Side-chain edits to a minibinder for a non-heme iron oxygenase ferredoxin subunit

The target is the non-heme iron oxygenase ferredoxin subunit from Actinomycetota: MTELTRLCALDDIDPEAGLRVDVGELRIALVRIDDDVYAIGDRCSHADVSLADGEVDVDDCAIECPKHGSLFSLTTGEPLSMPAVRPVPVYSIEVVGPDVMLRPAAADQAPDVPAQESS

The starting design is a 71-residue minibinder: PRPMTPVQLRVSAAIRKRVAELLAKRGIAYSEKELDSMVRYFLFRAKKAGLLENFRGPSDEEFDAYLRLIQ

Co-folded model of the target and the binder:
């Protein structure tokens, strides 16, 4: 059985904006667009700054690193523009009632926990 | 991601032309991917500023600031 970890209330995330949440050793940028929430690693892969502080590109589903202007895809974690060249991690989340929940890494997952992400 | 609107396509093309001119003027070699990246940056900034309809690409000063930014 996989167990979800609560990250924050959905209402904690301003529309079309990011929110940094730390859980354990993970540093996560949560970004809200309309009714959807996306989760990527908060550390920009090019410079040590918070991506959650960046501006959101709703059209490209991306967020801009505030230091050097690289856009990162909220769905793949890939940089869409230079100077960044390495992706950031993407996390699986779901909204349950008023709460944004983190799914555990998809360690199916071969183990009982048959694949989480696969679930 | 959403498909570009007709305005975004037109402005994107204008930005591409202007940025290529600015790079040539400065003798800066670039790949197609690098040019795509620059166009994406300026298109996004024009969208943020609410000036998309009339945007014709960066000025010399804006482009020089961008080059410093990505250094």
């Amino acid at each position: 059985m996989t167990e979800l970890t609560r990250l924050c209330a959905l209402d904690d995330i301003d529309p079309e904006a990011g929110l940094r949440v730390d859980v354990g050793e993970l540093r996560i940028a949560l970004v809200r667009i309309d009714d959807d929430v996306y989760a990527i690693g908060d550390r920009c892969s090019h410079a040590d700054v918070s991506l959650a502080d960046g501006e959101v590109d709703v059209d490209d589903c991306a967020i801009e690193c505030p230091k050097h202007g690289s856009l990162f895809s909220l769905t793949t974690g890939e940089p869409l523009s230079m100077p960044a060249v390495r992706p950031v991690p993407v996390y699986s989340i779901e909204v349950v009632g008023p709460d944004v929940m983190l799914r555990p890494a998809a360690a199916d997952q071969a183990p009982d926990v048959p694949a989480q992400e696969s679930s | 991601p959403r498909p570009m609107t007709p305005v975004q396509l037109r402005v994107s093309a204008a930005i591409r032309k202007r940025v290529a001119e600015l790079l040539a003027k400065r003798g800066i070699a670039y790949s197609e991917k690098e040019l795509d990246s620059m166009v994406r940056y300026f298109l996004f900034r024009a969208k943020k500023a609410g000036l998309l309809e009339n945007f014709r690409g960066p000025s010399d000063e804006e482009f020089d600031a961008y080059l410093r930014l990505i250094q």

All structures and binding effects described here are computed predictions, and none has been measured.

The first candidate makes the edit Q8E in the binder's first helix, and predicted binding is far weaker than for the starting design. Q8 hydrogen-bonds to the target's D59, whereas with E8 the binder cannot be placed reliably. Glutamate replaces a hydrogen-bond donor with a negative charge, which the aspartate probably repels. The starting sequence remains the working design.

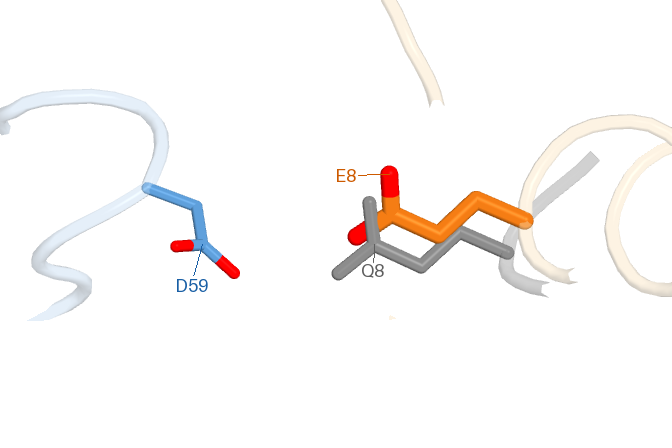
Q8E beside the target's D59, with the old side chain in gray, the new one in orange and the target residue in blue. Throughout, dashed lines are the polar contacts of just the one model drawn; the description keeps to bonds found in a majority of the models.

Q8K puts a positive charge at the same position and is strongly disfavored by the calculation. Lysine might seem a natural partner for the target's D59, but no dependable binding arrangement emerges. Since neither charge is tolerated, the site may depend on the reach and geometry of glutamine's neutral amide. Q8 stays.

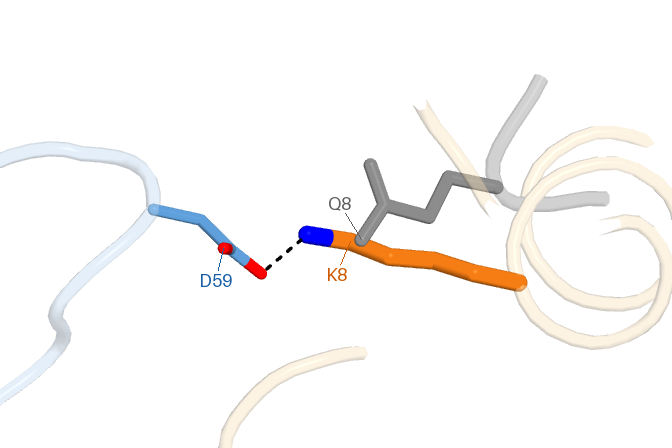
Q8K, shown with the target's D59.

Combining R2Y in the N-terminal loop with Y66M in the third helix is expected to hurt greatly. R2 forms a salt bridge with the target's D34 and lies against its D59, with which it shares a backbone-to-backbone hydrogen bond. Y66 only grazes the target's M82. The edited complex is too uncertain to interpret; losing arginine's charge is a plausible cause, but the effects cannot be separated. Neither edit is kept.

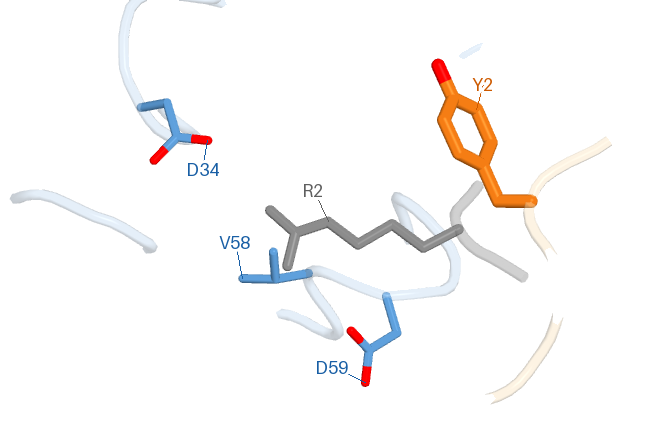
R2Y laid onto the earlier design's pose, near the target's D34, V58 and D59.

With S37W in the second helix, the candidate is expected to be a much weaker binder. The small serine fits against the target's S81 and M82 and hydrogen-bonds to the backbone of that methionine. The tryptophan variant has no well-defined position on the target, perhaps because its ring is too bulky for so close an approach, and it is dropped.

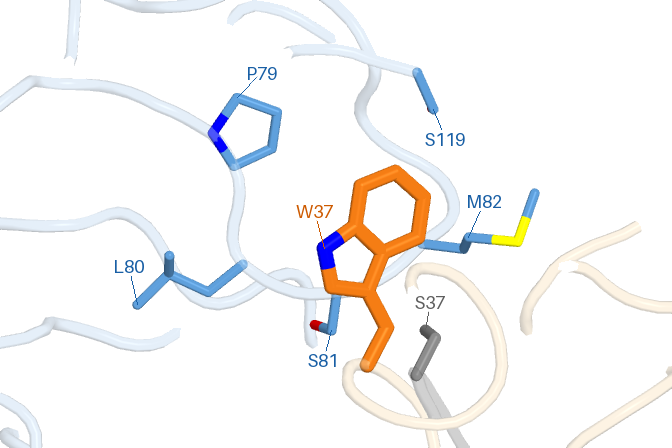
S37W among the target's P79, L80, S81 and M82.

The next candidate carries S37Y, and the modelled interface deteriorates sharply. Tyrosine touches the target's L80, S81 and M82, but serine's hydrogen bond to the backbone is gone, as is a salt bridge from the binder's K48 to the target's E55. Broader contact apparently cannot replace a short polar side chain that reaches the main chain. The working design keeps S37.

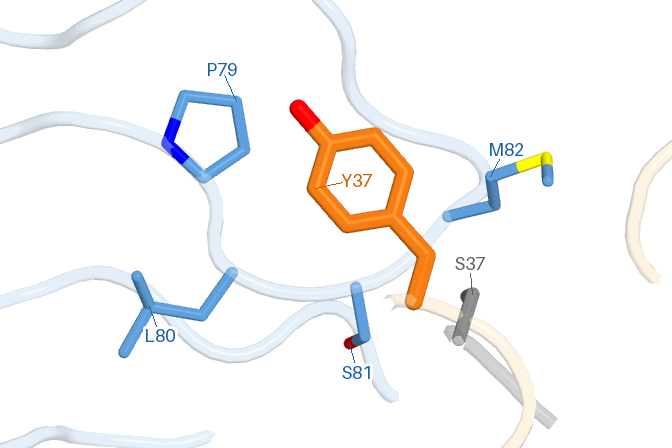
S37Y beside the target's P79, L80, S81 and M82.

R40L, also in the second helix, makes predicted binding stronger. R40 rests against the target's L71 and L80, hydrogen-bonds to the L80 backbone and forms a salt bridge with the target's D60. Leucine keeps only the packing, while the binder's K47 picks up a salt bridge to D60. A likely reading is that a nonpolar side chain suits the target's leucines and that lysine can serve the aspartate instead. R40L enters the working design.

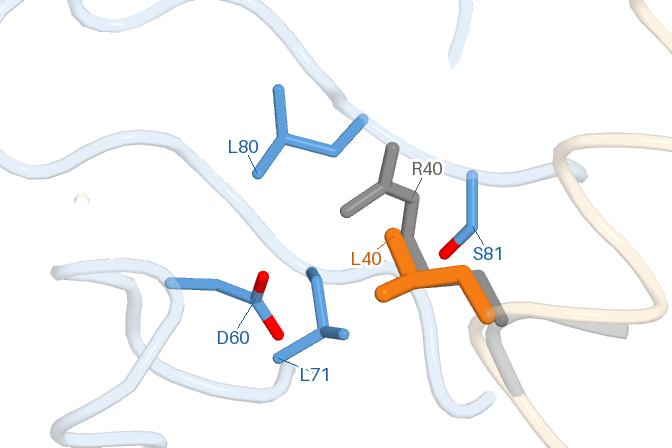
R40L with the target's D60, L71, L80 and S81.

F44I and K48V, made together in the second helix, are heavily disfavored by the calculation. F44 lies across the target's E55, V56, D57, E64 and L71, and K48 forms salt bridges with the target's E55 and E64. The variant yields no trustworthy complex. It gives up both a broad ring and a complementary charge, either of which could matter, and it is set aside.

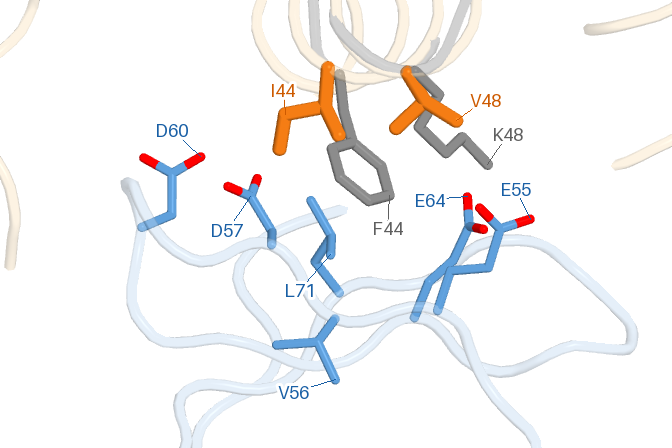
F44I and K48V laid onto the earlier design's pose, with the target's E55, V56, D57, D60, E64 and L71.

Pairing S37W with A65E in the third helix leaves predicted binding far weaker. A65 has no lasting contact with the target, while S37 hydrogen-bonds to the target's M82 backbone. The edited binder's placement is uncertain, as it is with S37W alone, so the tryptophan could account for the result and little can be concluded about A65E. Both edits are discarded.

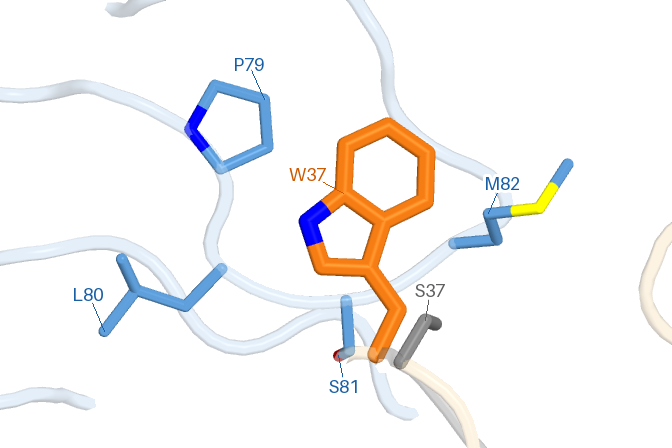
S37W next to the target's P79, L80, S81 and M82.

When F44R is combined with the third-helix edit L69Q, the design is expected to be a far weaker binder. The edits remove the ring that covers the target's E55 to D57 stretch and the leucine that leans on its H68, and no reliable arrangement takes their place. Added positive charge near the acids seems insufficient to offset the lost packing, though each edit's share is unknown. The working design is unchanged.

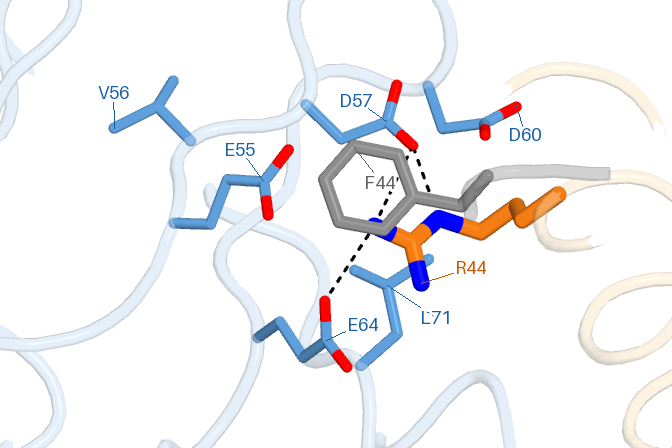
F44R with the target's E55, V56, D57, D60, E64 and L71.

With R45Q in the second helix, the modelled interface improves. R45 makes no persistent contact with the target, but Q45 hydrogen-bonds to the target's E64. The shorter amide presumably meets this carboxylate more readily than the long arginine does, despite having no charge. The gain comes even though the binder's K48 loses its salt bridge to the target's E55. R45Q joins R40L in the working design.

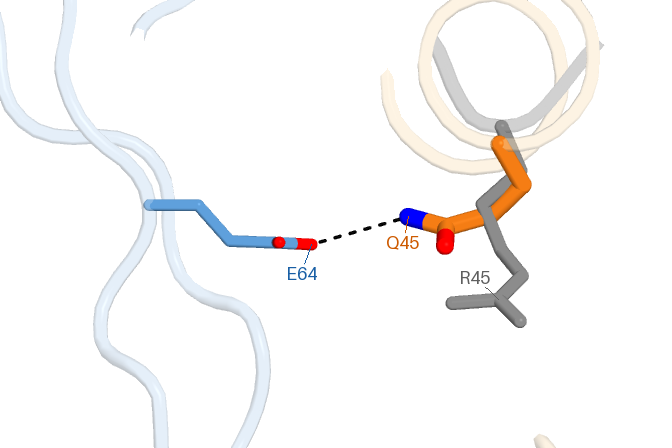
R45Q beside the target's E64.

A candidate with both S37Q and Y41N in the second helix is strongly disfavored by the calculation. S37 hydrogen-bonds to the target's M82 backbone, and Y41 merely brushes the target's E64 and G69. After the edits, the binder's position cannot be settled. Glutamine may be too long for position 37, in keeping with the results for the larger rings, but Y41N could share the blame. Neither is carried forward.

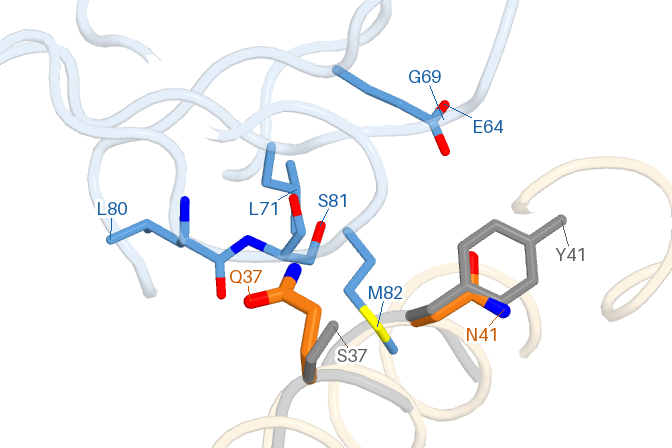
S37Q and Y41N laid onto the earlier design's pose, with the target's E64, G69, L71, L80, S81 and M82.

V7E in the first helix, together with the reversion Q45R, is expected to hurt. Binder position 7 has no stable target contact as either valine or glutamate. Restoring arginine removes the hydrogen bond to the target's E64, while the binder's K48 regains its bridge to the target's E55. This fits the idea that glutamine's bond is worth more than that bridge, although V7E may also contribute. Neither edit is adopted.

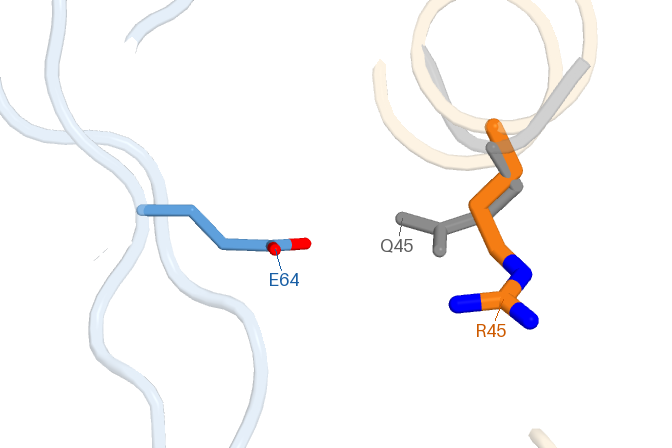
Q45R near the target's E64.

With M38F and Y41H together in the second helix, predicted binding is stronger. Phenylalanine sits against the target's M82 as methionine does, and histidine, like tyrosine, makes only glancing contact with the target's E64 and G69. Elsewhere, the binder's K48 recovers its salt bridge to the target's E55. That bridge may help, as may a rigid ring against methionine's sulfur, but the contacts do not show which edit is responsible. Both become part of the working design.

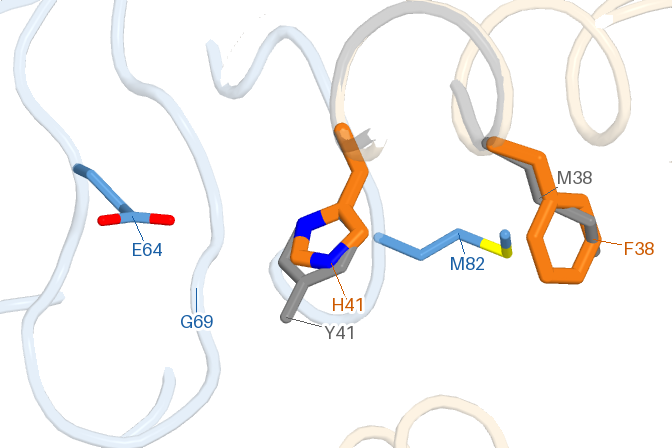
M38F and Y41H with the target's E64, G69 and M82.

The next candidate combines Q8E with the reversion L40R, and the modelled interface deteriorates greatly. In place of glutamine's hydrogen bond, E8 holds a negative charge close to the target's D59. R40 regains its salt bridge to the target's D60 and its bond to the L80 backbone, but the binder's K47 loses its bridges to the target's D57 and D60. Repulsion at position 8 and competition for D60 could both contribute. The working design retains Q8 and L40.

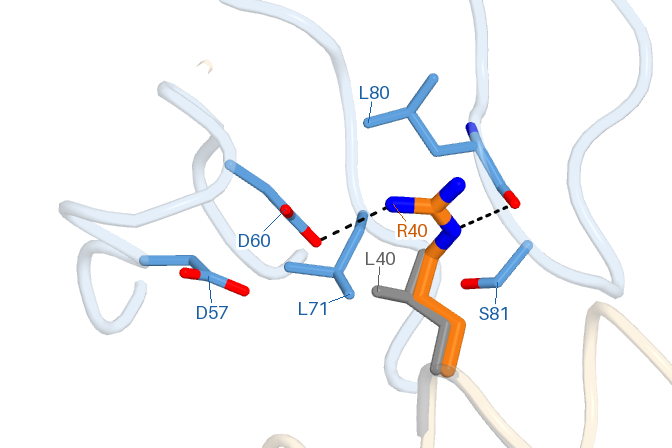
L40R among the target's D57, D60, L71, L80 and S81.

E34D and F44R, both in the second helix, are expected to hurt severely. The shorter aspartate hardly reaches the target's M82, against which E34 rests. R44 forms salt bridges with the target's D57 and E64 and still touches L71, but lacks the ring's wider coverage. The binder's R2, Q8 and Q45 also lose their polar links to the target's D34, D59 and E64, respectively. The new bridges apparently cannot repay such widespread losses, and the pair is rejected.

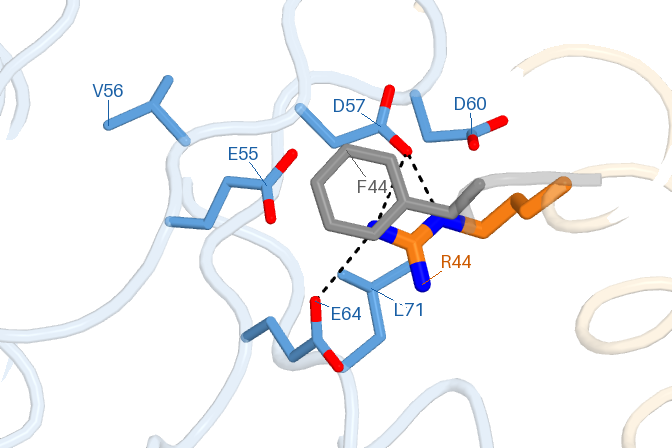
F44R facing the target's E55, V56, D57, D60, E64 and L71.

K48A on its own gives a candidate that is expected to be a far weaker binder. Lysine lies along the target's E55 and pairs with both that residue and E64; with alanine, no convincing complex is found. This single edit suggests that a long, positively charged side chain between the two glutamates helps hold the binder in place. K48 stays.

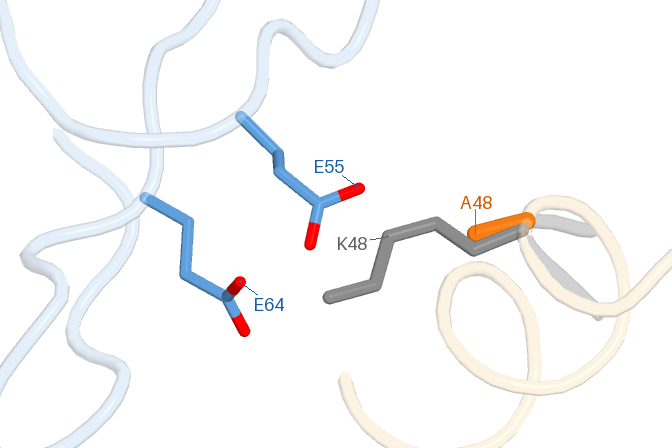
K48A laid onto the earlier design's pose, beside the target's E55 and E64.

F44H exchanges one ring for another, and predicted binding is much weaker. Histidine hydrogen-bonds to the target's D57 and E64 and keeps contact with L71, but no longer covers E55 and V56. The binder's E34 also leaves the target's M82, and the bridge from K48 to the target's E55 breaks. Despite the surrounding acids, position 44 seems to need a broad nonpolar face more than polar bonds, which fits the isoleucine and arginine candidates too. F44 is kept.

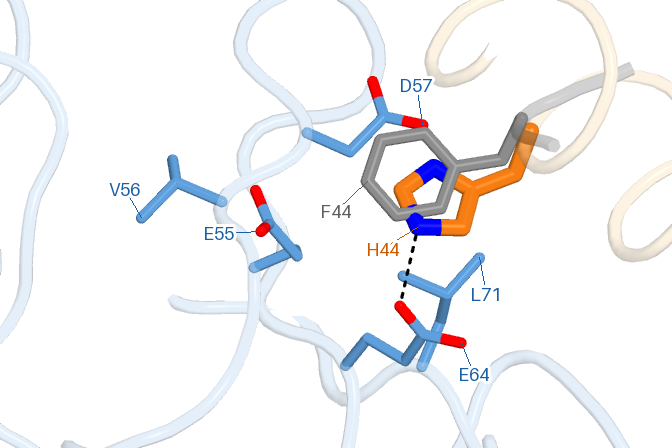
F44H with the target's E55, V56, D57, E64 and L71.

L69V in the third helix is disfavored by the calculation. Both leucine and valine lean on the target's H68, but the binder's K48 loses its salt bridge to the target's E55. The shorter, beta-branched valine may shift the binder's seating or suit the helix less well; the local contacts do not decide the matter. The working design keeps L69.

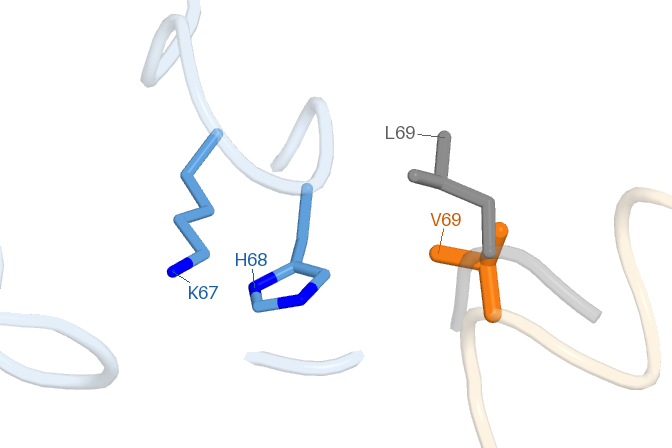
L69V next to the target's K67 and H68.

With F38L, the modelled interface deteriorates. Leucine meets the target's M82 just as phenylalanine does, so the contacts offer no clear explanation. Aromatic rings often pair well with methionine, and a smaller aliphatic side chain may forfeit that benefit. The edit is not adopted.

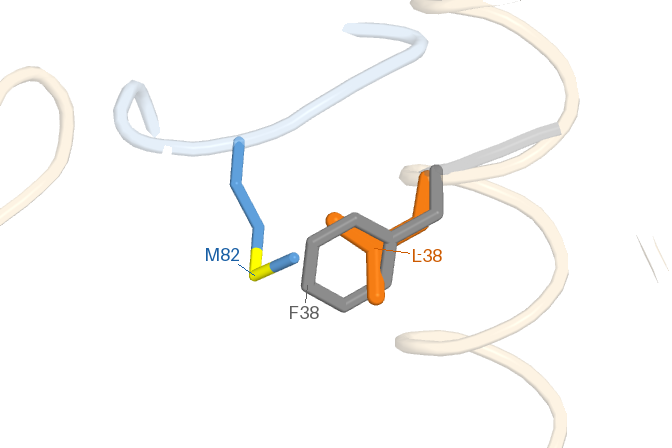
F38L beside the target's M82.

The best design overall carries M38F, R40L, Y41H and R45Q. Its interface is confidently predicted, and it is expected to be a far stronger binder than the starting design. Its sequence is: PRPMTPVQLRVSAAIRKRVAELLAKRGIAYSEKELDSFVLHFLFQAKKAGLLENFRGPSDEEFDAYLRLIQ

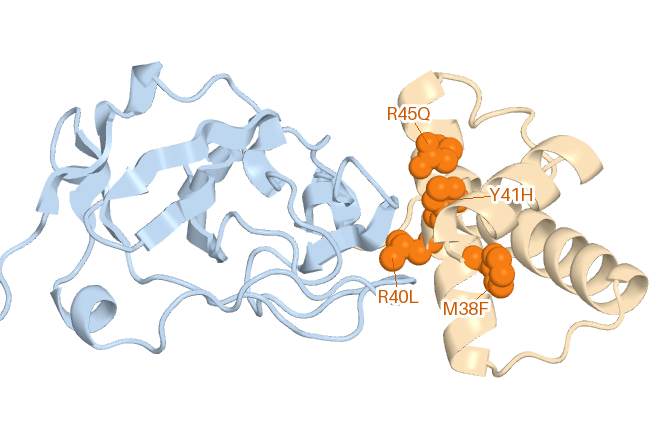
The whole final complex, with the target in pale blue, the binder in pale orange and the side chains that differ from the start as orange spheres.

The predictions favor a binder whose second helix carries most of the interface, combining nonpolar packing with well-placed partners for the target's acids. At binder position 44, they favor phenylalanine spread over the target's E55 to D57 stretch, E64 and L71. At 40, they favor leucine against the target's L71 and L80. The target's M82 is best served by an aromatic ring at 38 and by a small serine at 37 that reaches its backbone. Leucine at 69 is preferred to valine against the target's H68. H41 is compatible with this arrangement, though its own contribution is unknown.

For the acids, the predictions favor lysine at binder position 48 between the target's E55 and E64, and neutral glutamines at 8 and 45 for the target's D59 and E64. The binder's R2 pairs with the target's D34, and its K47 with the target's D57, D59 and D60; both look worth keeping, though neither is edited alone. The changes to avoid are a charge of either sign at 8, bulk at 37, arginine at 40 or 45, a polar replacement at 44 and a short nonpolar side chain at 48. Acidic as this surface is, the predictions favor positive charge only at particular positions, and elsewhere prefer close packing or a neutral hydrogen bond.